# Substitutions in a minibinder against a LytTR family regulator

The target is a LytTR family transcriptional regulator from Pedobacter sp., or possibly one domain of it.

Target sequence: MLFNKIYMNSIQLPGYANLTAIKLIVWLEGEANYTRVHYQDGTTTLVTKSLNHFEQYGHFVRVHRSIMVNSVYVHEFTSNKGRSGLLRLSTGTRVPVSRTHLPMVGSLFGVKQ

Starting binder sequence: QRTYRFTPEDTELLNQMLGLQLVLTGRSKVVGPPSPEERRAIMREYMRIRRARFRRVREANAQ

Modelled complex:
């Protein structure tokens, strides 16, 4: 039995038999114990797993208690000196970055250019 | 206030590196997200590739 690293192109959303291409998922919104999946075409689905379920996929970055974003959609990151932040996605969507999540988000998107 | 902007090439590369999973050959299983140590290694490699790309663009513009 051998180990390999592979890129996960698709995931099976809880409650759905078919695979969903990760590139179609823009961001994830926590709603109590459910997650609303936001797609690039503007539609959403509701899945019966909390946002924590999606932390197993490195594609998604937790930026707020109730928000994860697909890193491929990040267009801009604005940081307010370690107190707050804003991500603008390539779809035009703007999401807040909470103070608690700024260190992680800053390590990924606050890189010197 | 500081603003950082990303090209599709930057975020595609980062997403590809963050989305790699360790799986057993012959039985696909997601083992989970990169550990903190793995994430730091990914960022080092990402920055190395990005800097090399930037250097090549600069060299091309100088010719």
């Amino acid at each position: 039995m051998l180990f390999n690293k592979i890129y996960m192109n698709s995931i099976q959303l809880p409650g759905y038999a078919n695979l969903t291409a990760i590139k179609l998922i823009v961001w994830l919104e926590g709603e109590a114990n459910y997650t609303r999946v936001h797609y690039q075409d503007g539609t959403t689905t509701l899945v019966t797993k909390s946002l924590n379920h999606f932390e197993q996929y490195g594609h998604f970055v937790r930026v707020h208690r109730s928000i994860m974003v697909n890193s491929v959609y990040v267009h801009e990151f604005t940081s307010n000196k370690g107190r707050s932040g804003l991500l603008r996605l390539s779809t035009g969507t703007r999401v807040p970055v909470s103070r608690t999540h700024l260190p992680m988000v800053g390590s990924l998107f606050g890189v010197k250019q | 206030q500081r603003t950082y902007r990303f090209t599709p090439e930057d975020t595609e590369l980062l997403n590809q590196m963050l989305g790699l999973q360790l799986v057993l050959t012959g039985r696909s299983k997601v083992v989970g997200p990169p550990s903190p140590e793995e994430r730091r290694a990914i960022m080092r490699e990402y920055m190395r590739i990005r800097r090399a790309r930037f250097r090549r663009v600069r060299e091309a513009n100088a010719q």

All structures and changes in binding described here come from computation, not measurement.

Design 1. The starting binder is the first template, and the substitution is Y to N at position 4. Binder Y4 lies in a strand, pairs its backbone with target F77, and rests against target F77, G110 and V111. Introducing N is predicted to decrease affinity, so the template is kept. The variant cannot be placed reliably on the target; asparagine may be too short to cover this surface.

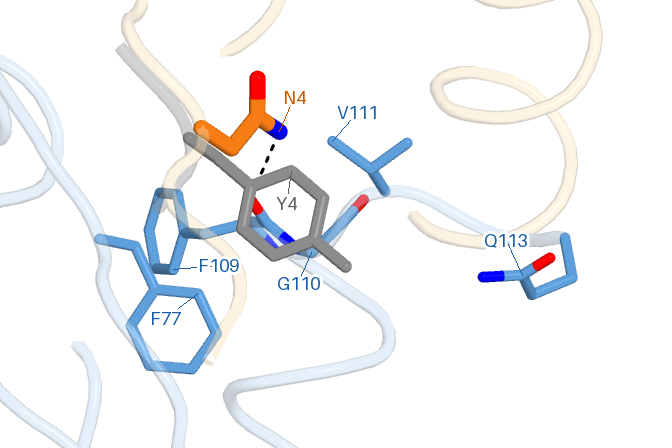
Y to N at position 4, with the old side chain in gray, the new one in orange and target residues, including F77, G110 and V111, in blue. Throughout, dashed lines are the polar contacts of just the one model drawn; the text follows the consensus of the predictions, so the two can differ.

Design 2. The substitution is Y to Q at position 4, replacing the same ring beside target F77, G110 and V111. If Q is introduced, binding is expected to improve, and this design becomes the template. Q4 keeps the backbone bond to F77 and the contact with V111. The binder shifts, bringing its F6 against target E76 and F77, while its N15 trades hydrogen bonds to target Y7 and N70 for contact with H59. Glutamine may offer reach that asparagine lacks while allowing a fit that tyrosine does not.

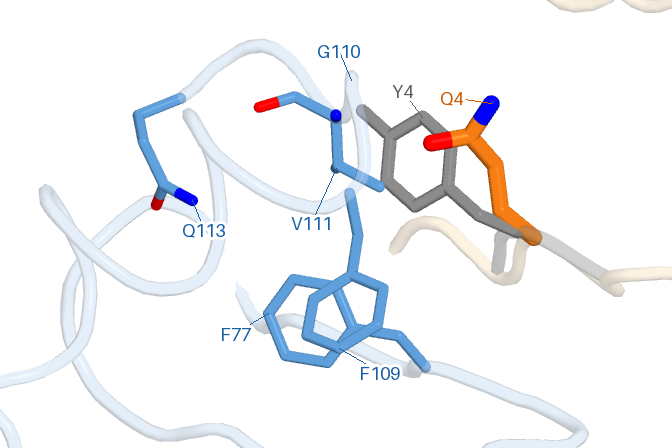
Y to Q at position 4, beside target F77, F109, G110 and V111.

Design 3. The substitution is R to K at position 27, in a binder loop where arginine forms a salt bridge with target E55. The prediction classes this mutant as strongly affinity-reducing, and it is dropped. No dependable bound structure emerges. Lysine keeps the positive charge, so the contacts do not explain the loss.

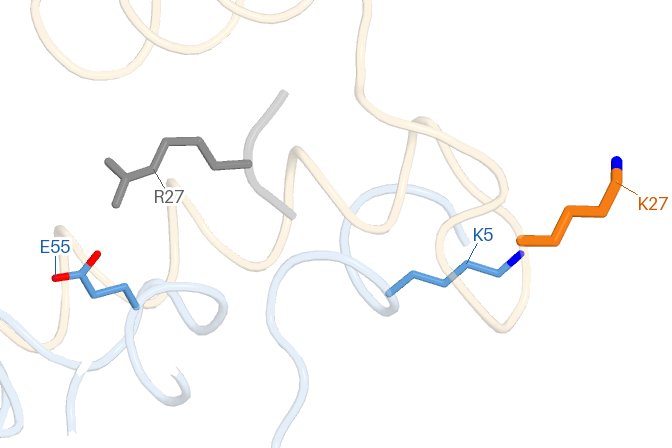
R to K at position 27, overlaid on the template's pose near target K5 and E55.

Design 4. Two substitutions come together, T to H at position 3 and V to F at position 23. Binder T3, in the strand, touches target E76 and hydrogen-bonds to T78; binder V23, in the first helix, touches target I6. Introducing the pair greatly decreases predicted affinity, and the template stands. The binder's placement becomes uncertain. Either larger side chain could crowd the interface, but their effects cannot be separated.

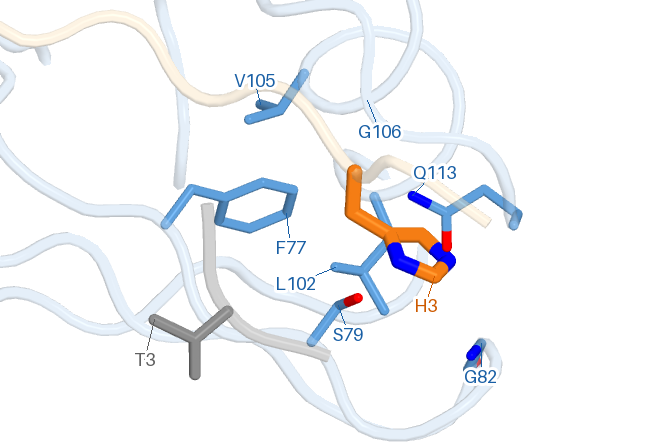
T to H at position 3, overlaid on the template's pose, with target residues including F77, S79 and V105.

Design 5. The substitution is Q to F at position 16, where the binder's first helix meets target Y7. With F in place, binding is predicted to weaken, so Q stays. The ring lies against target F3 instead. Binder L22 gains contact with target G58, but binder T11 loses its hydrogen bond to target V72, and binder L20 and I42 part from target Y7 and I6, respectively. The new aromatic contact may come at the cost of the surrounding fit.

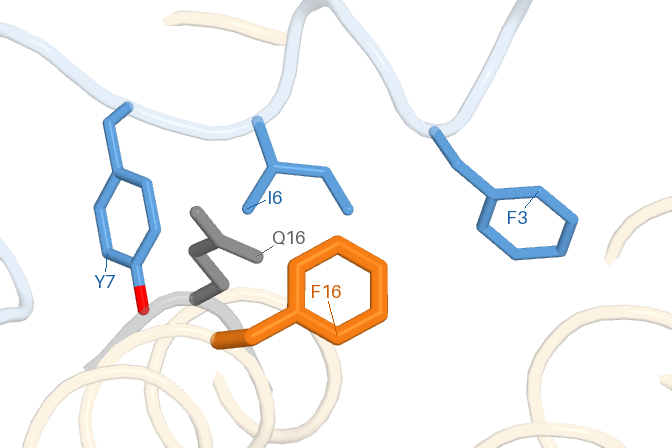
Q to F at position 16, with target F3, I6 and Y7.

Design 6. The substitution is L to V at position 20, a first-helix residue nestled against target F3, I6 and Y7. This mutant is computed to be strongly affinity-reducing and is not kept. The model finds no convincing way to dock it. Valine is shorter and less suited to a helix, so it plausibly fails to fill this hydrophobic patch.

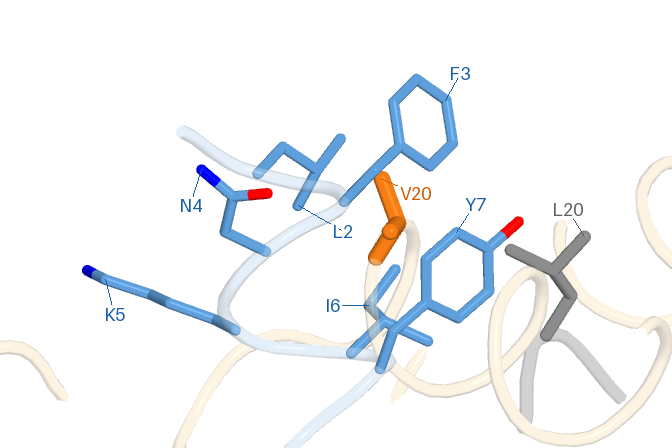
L to V at position 20, overlaid on the template's pose near target F3, I6 and Y7.

Design 7. The substitution is G to I at position 19, where the first helix only grazes target I6 and G58. Introducing I increases predicted affinity, and this design becomes the template. Binder I19 fits against target I6, Y7, G58 and H59, probably filling space that glycine leaves empty; replacing glycine may also steady the helix. Binder V30 gains contact with target Q56, while binder L20 leaves target I6 and the salt bridge from binder R27 to target E55 opens.

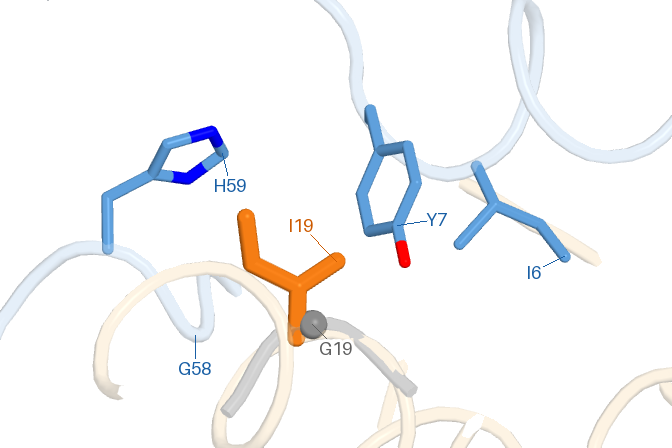
G to I at position 19, among target I6, Y7, G58 and H59.

Design 8. The substitution is F to Y at position 6. This strand residue pairs its backbone with target H75 and contacts target V74, E76, F77 and F109. If Y is introduced, modelled binding weakens sharply, so F is retained. Y6 keeps the pairing and adds hydrogen bonds to H75 and the F109 backbone, but leaves E76 and F77. Binder R53 also loses its hydrogen bond to target L108. Accommodating the hydroxyl may displace the ring, at a cost the new bonds do not repay.

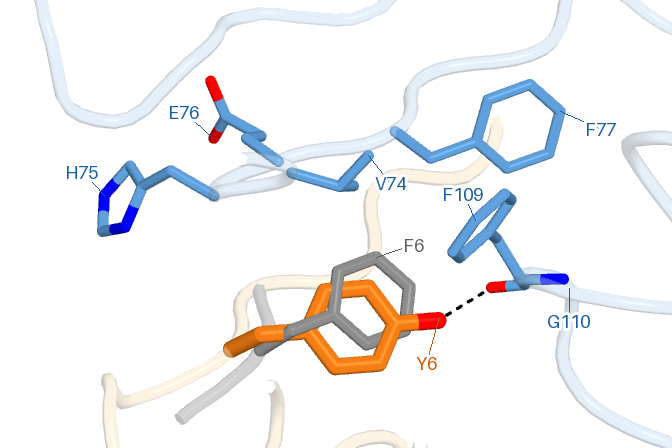
F to Y at position 6, with target V74, H75, E76, F77 and F109.

Design 9. The substitution is R to E at position 27, a loop residue that in this template only brushes target Q56. The mutant is predicted to be affinity-neutral, and the template is unchanged. E27 is just as loosely associated with Q56, which suggests that charge here matters little in this pose.

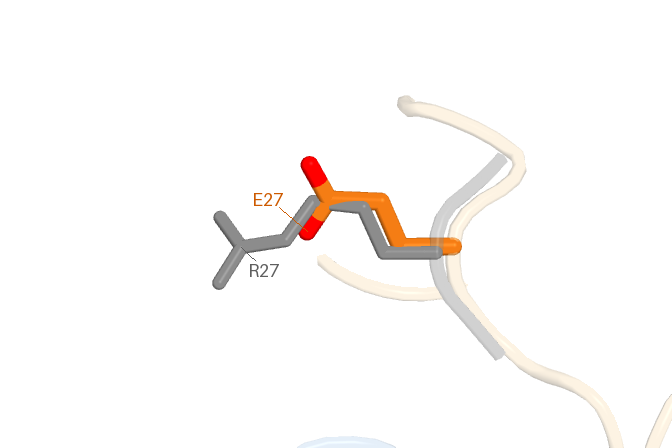
R to E at position 27, with no target residue near enough to be drawn.

Design 10. The substitutions are N to S at position 15 and R to Y at position 53. Binder N15, in the first helix, hydrogen-bonds to target S71 and touches V72; binder R53, in the second helix, hydrogen-bonds to the backbone of target L108. Introducing both greatly increases predicted affinity, and this design becomes the template. S15 makes only glancing contact with target G58, H59, S71 and V72, Y53 keeps the bond to L108, and binder R27 regains its salt bridge to target E55. Serine may relieve crowding, or tyrosine may hold its bond more rigidly, but neither substitution can be credited alone.

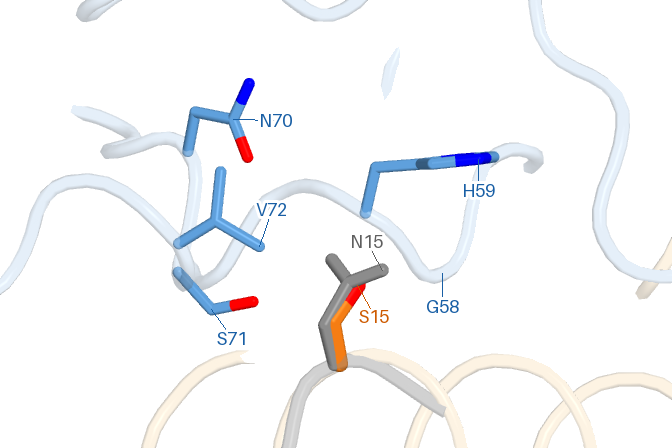
N to S at position 15, near target G58, H59, S71 and V72.

Design 11. The substitutions are R to K at position 2 and L to A at position 22. Binder R2 pairs its backbone with target S79, and binder L22, in the first helix, leans on target Q56 and Y57. If both are introduced, binding is expected to stay about the same, and neither is carried forward. K2 keeps the pairing, while A22 scarcely reaches target Q56 and G58. Unless the two effects cancel, the leucine's packing seems to add little.

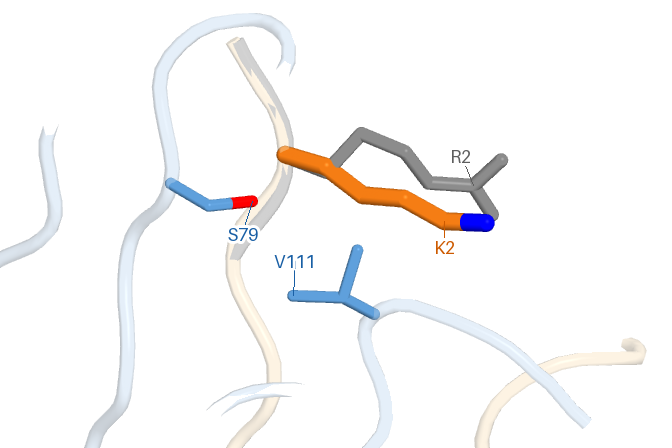
R to K at position 2, with target S79 and V111.

Design 12. The substitution is R to S at position 2, the strand residue paired with target S79. The prediction classes it as affinity-neutral, so the template stands. S2 keeps the backbone bond and adds another hydrogen bond to S79, while binder R27 loses its salt bridge to target E55. Position 2 appears to act mainly through its backbone.

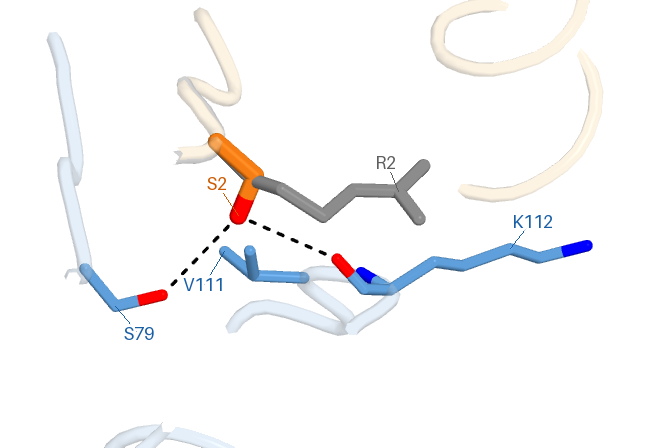
R to S at position 2, with target S79, V111 and K112.

Design 13. The substitution is T to Q at position 11, in the first helix. Binder T11 touches target V72 and V74 and hydrogen-bonds to the V72 backbone. Introducing Q leaves predicted affinity about unchanged, and T stays. Q11 still touches V72 but bonds to the V74 backbone, probably an even exchange.

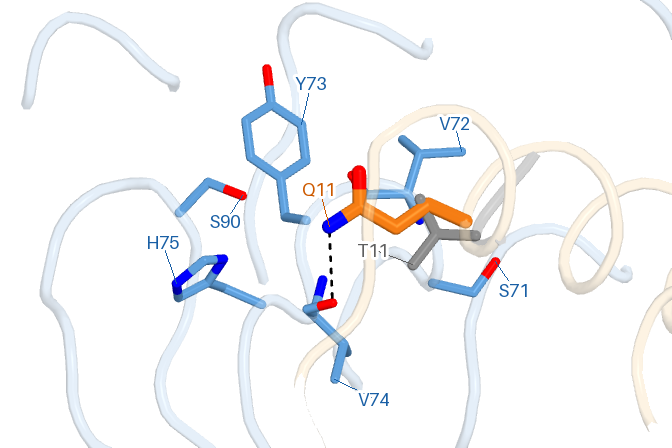
T to Q at position 11, beside target V72, Y73 and V74.

Design 14. The substitution is T to V at position 3, where threonine touches target E76 and hydrogen-bonds to target T78. With V in place, computed binding stays about the same, and the template is kept. V3 lies against both residues without the hydrogen bond. Its similar branched shape, well suited to a strand, seems to be enough.

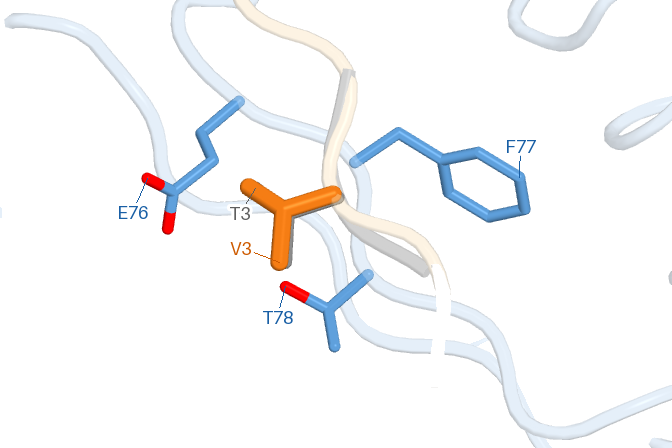
T to V at position 3, with target E76, F77 and T78.

Design 15. The substitutions are Q to E at position 4 and E to K at position 12. Binder Q4 pairs with the backbone of target F77, and binder E12, in the first helix, skims target V72. The double mutant is modelled as affinity-neutral and is not adopted. E4 keeps the pairing and touches target V111, while K12 makes no lasting contact. Glutamate matches glutamine in length, consistent with size mattering more than charge at position 4.

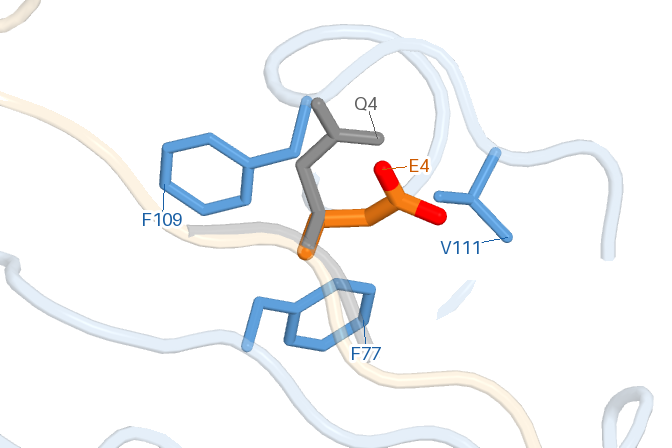
Q to E at position 4, with target F77, F109 and V111.

Design 16. The substitution is R to S at position 5, a strand residue that lies along target E76 and forms a salt bridge with it. Introducing S is predicted to leave affinity about the same, and R stays. S5 hardly reaches target H75 and E76, while binder R2 gains contact with target V111. The salt bridge may be worth little, as is common where water competes for the charges.

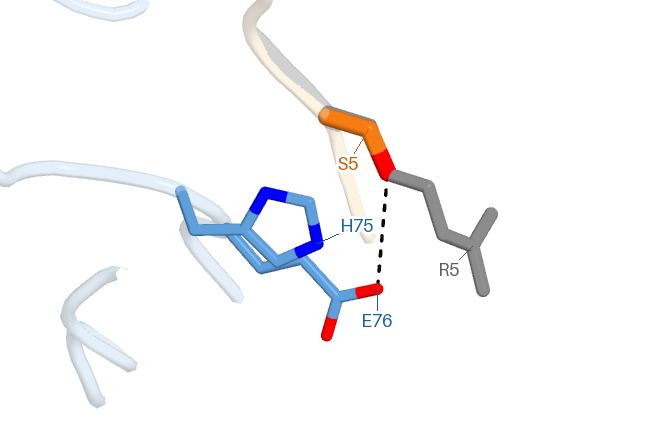
R to S at position 5, with target H75 and E76.

Design 17. The substitution is L to I at position 18, where the first helix rests on target L108. If I is introduced, binding is predicted to weaken, so the template is kept. I18 loses L108 and sits only loosely near target G58, H59, V61 and S71, although binder V31 gains contact with target K5. Branching closer to the backbone probably keeps isoleucine from reaching where leucine does.

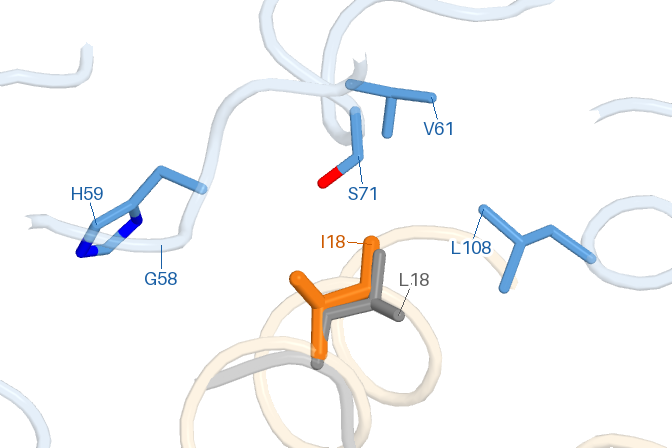
L to I at position 18, with target G58, H59, V61, S71 and L108.

Design 10 is the best overall and is predicted to bind far better than the starting binder. It carries Y to Q at position 4, N to S at position 15, G to I at position 19 and R to Y at position 53.

Final binder sequence: QRTQRFTPEDTELLSQMLILQLVLTGRSKVVGPPSPEERRAIMREYMRIRRAYFRRVREANAQ

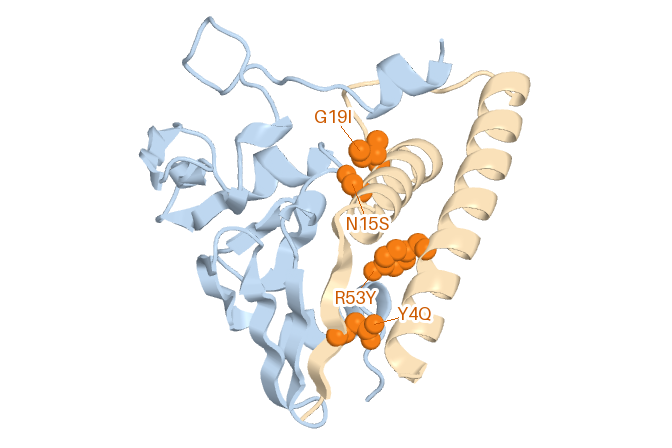
The final complex, with the target in pale blue, the binder in pale orange and side chains that differ from the start as orange spheres.

The predictions favor a binder strand whose positions 2, 4 and 6 pair with the backbone of target S79, F77 and H75. Position 4 does best with a medium-length side chain such as Q, with E apparently tolerated, and position 6 with F against target V74 and F109. In the first helix, they favor closely fitted aliphatic side chains: binder L18 on target L108, binder I19 among target I6, Y7, G58 and H59, and binder L20 on target F3, I6 and Y7. They also favor binder Q16 beside target Y7, and binder S15 and Y53 taken together.

Binder positions 2, 3, 5 and 11 accept some variation, and the salt bridges to target E55 and E76 appear dispensable. Predicted binding suffers with N at position 4, Y at 6, F at 16, I at 18, V at 20, H at 3 combined with F at 23, and, for no evident reason, K at 27. Several of these look conservative, which suggests that at the hydrophobic contacts this target needs a particular shape as well as the appropriate chemistry.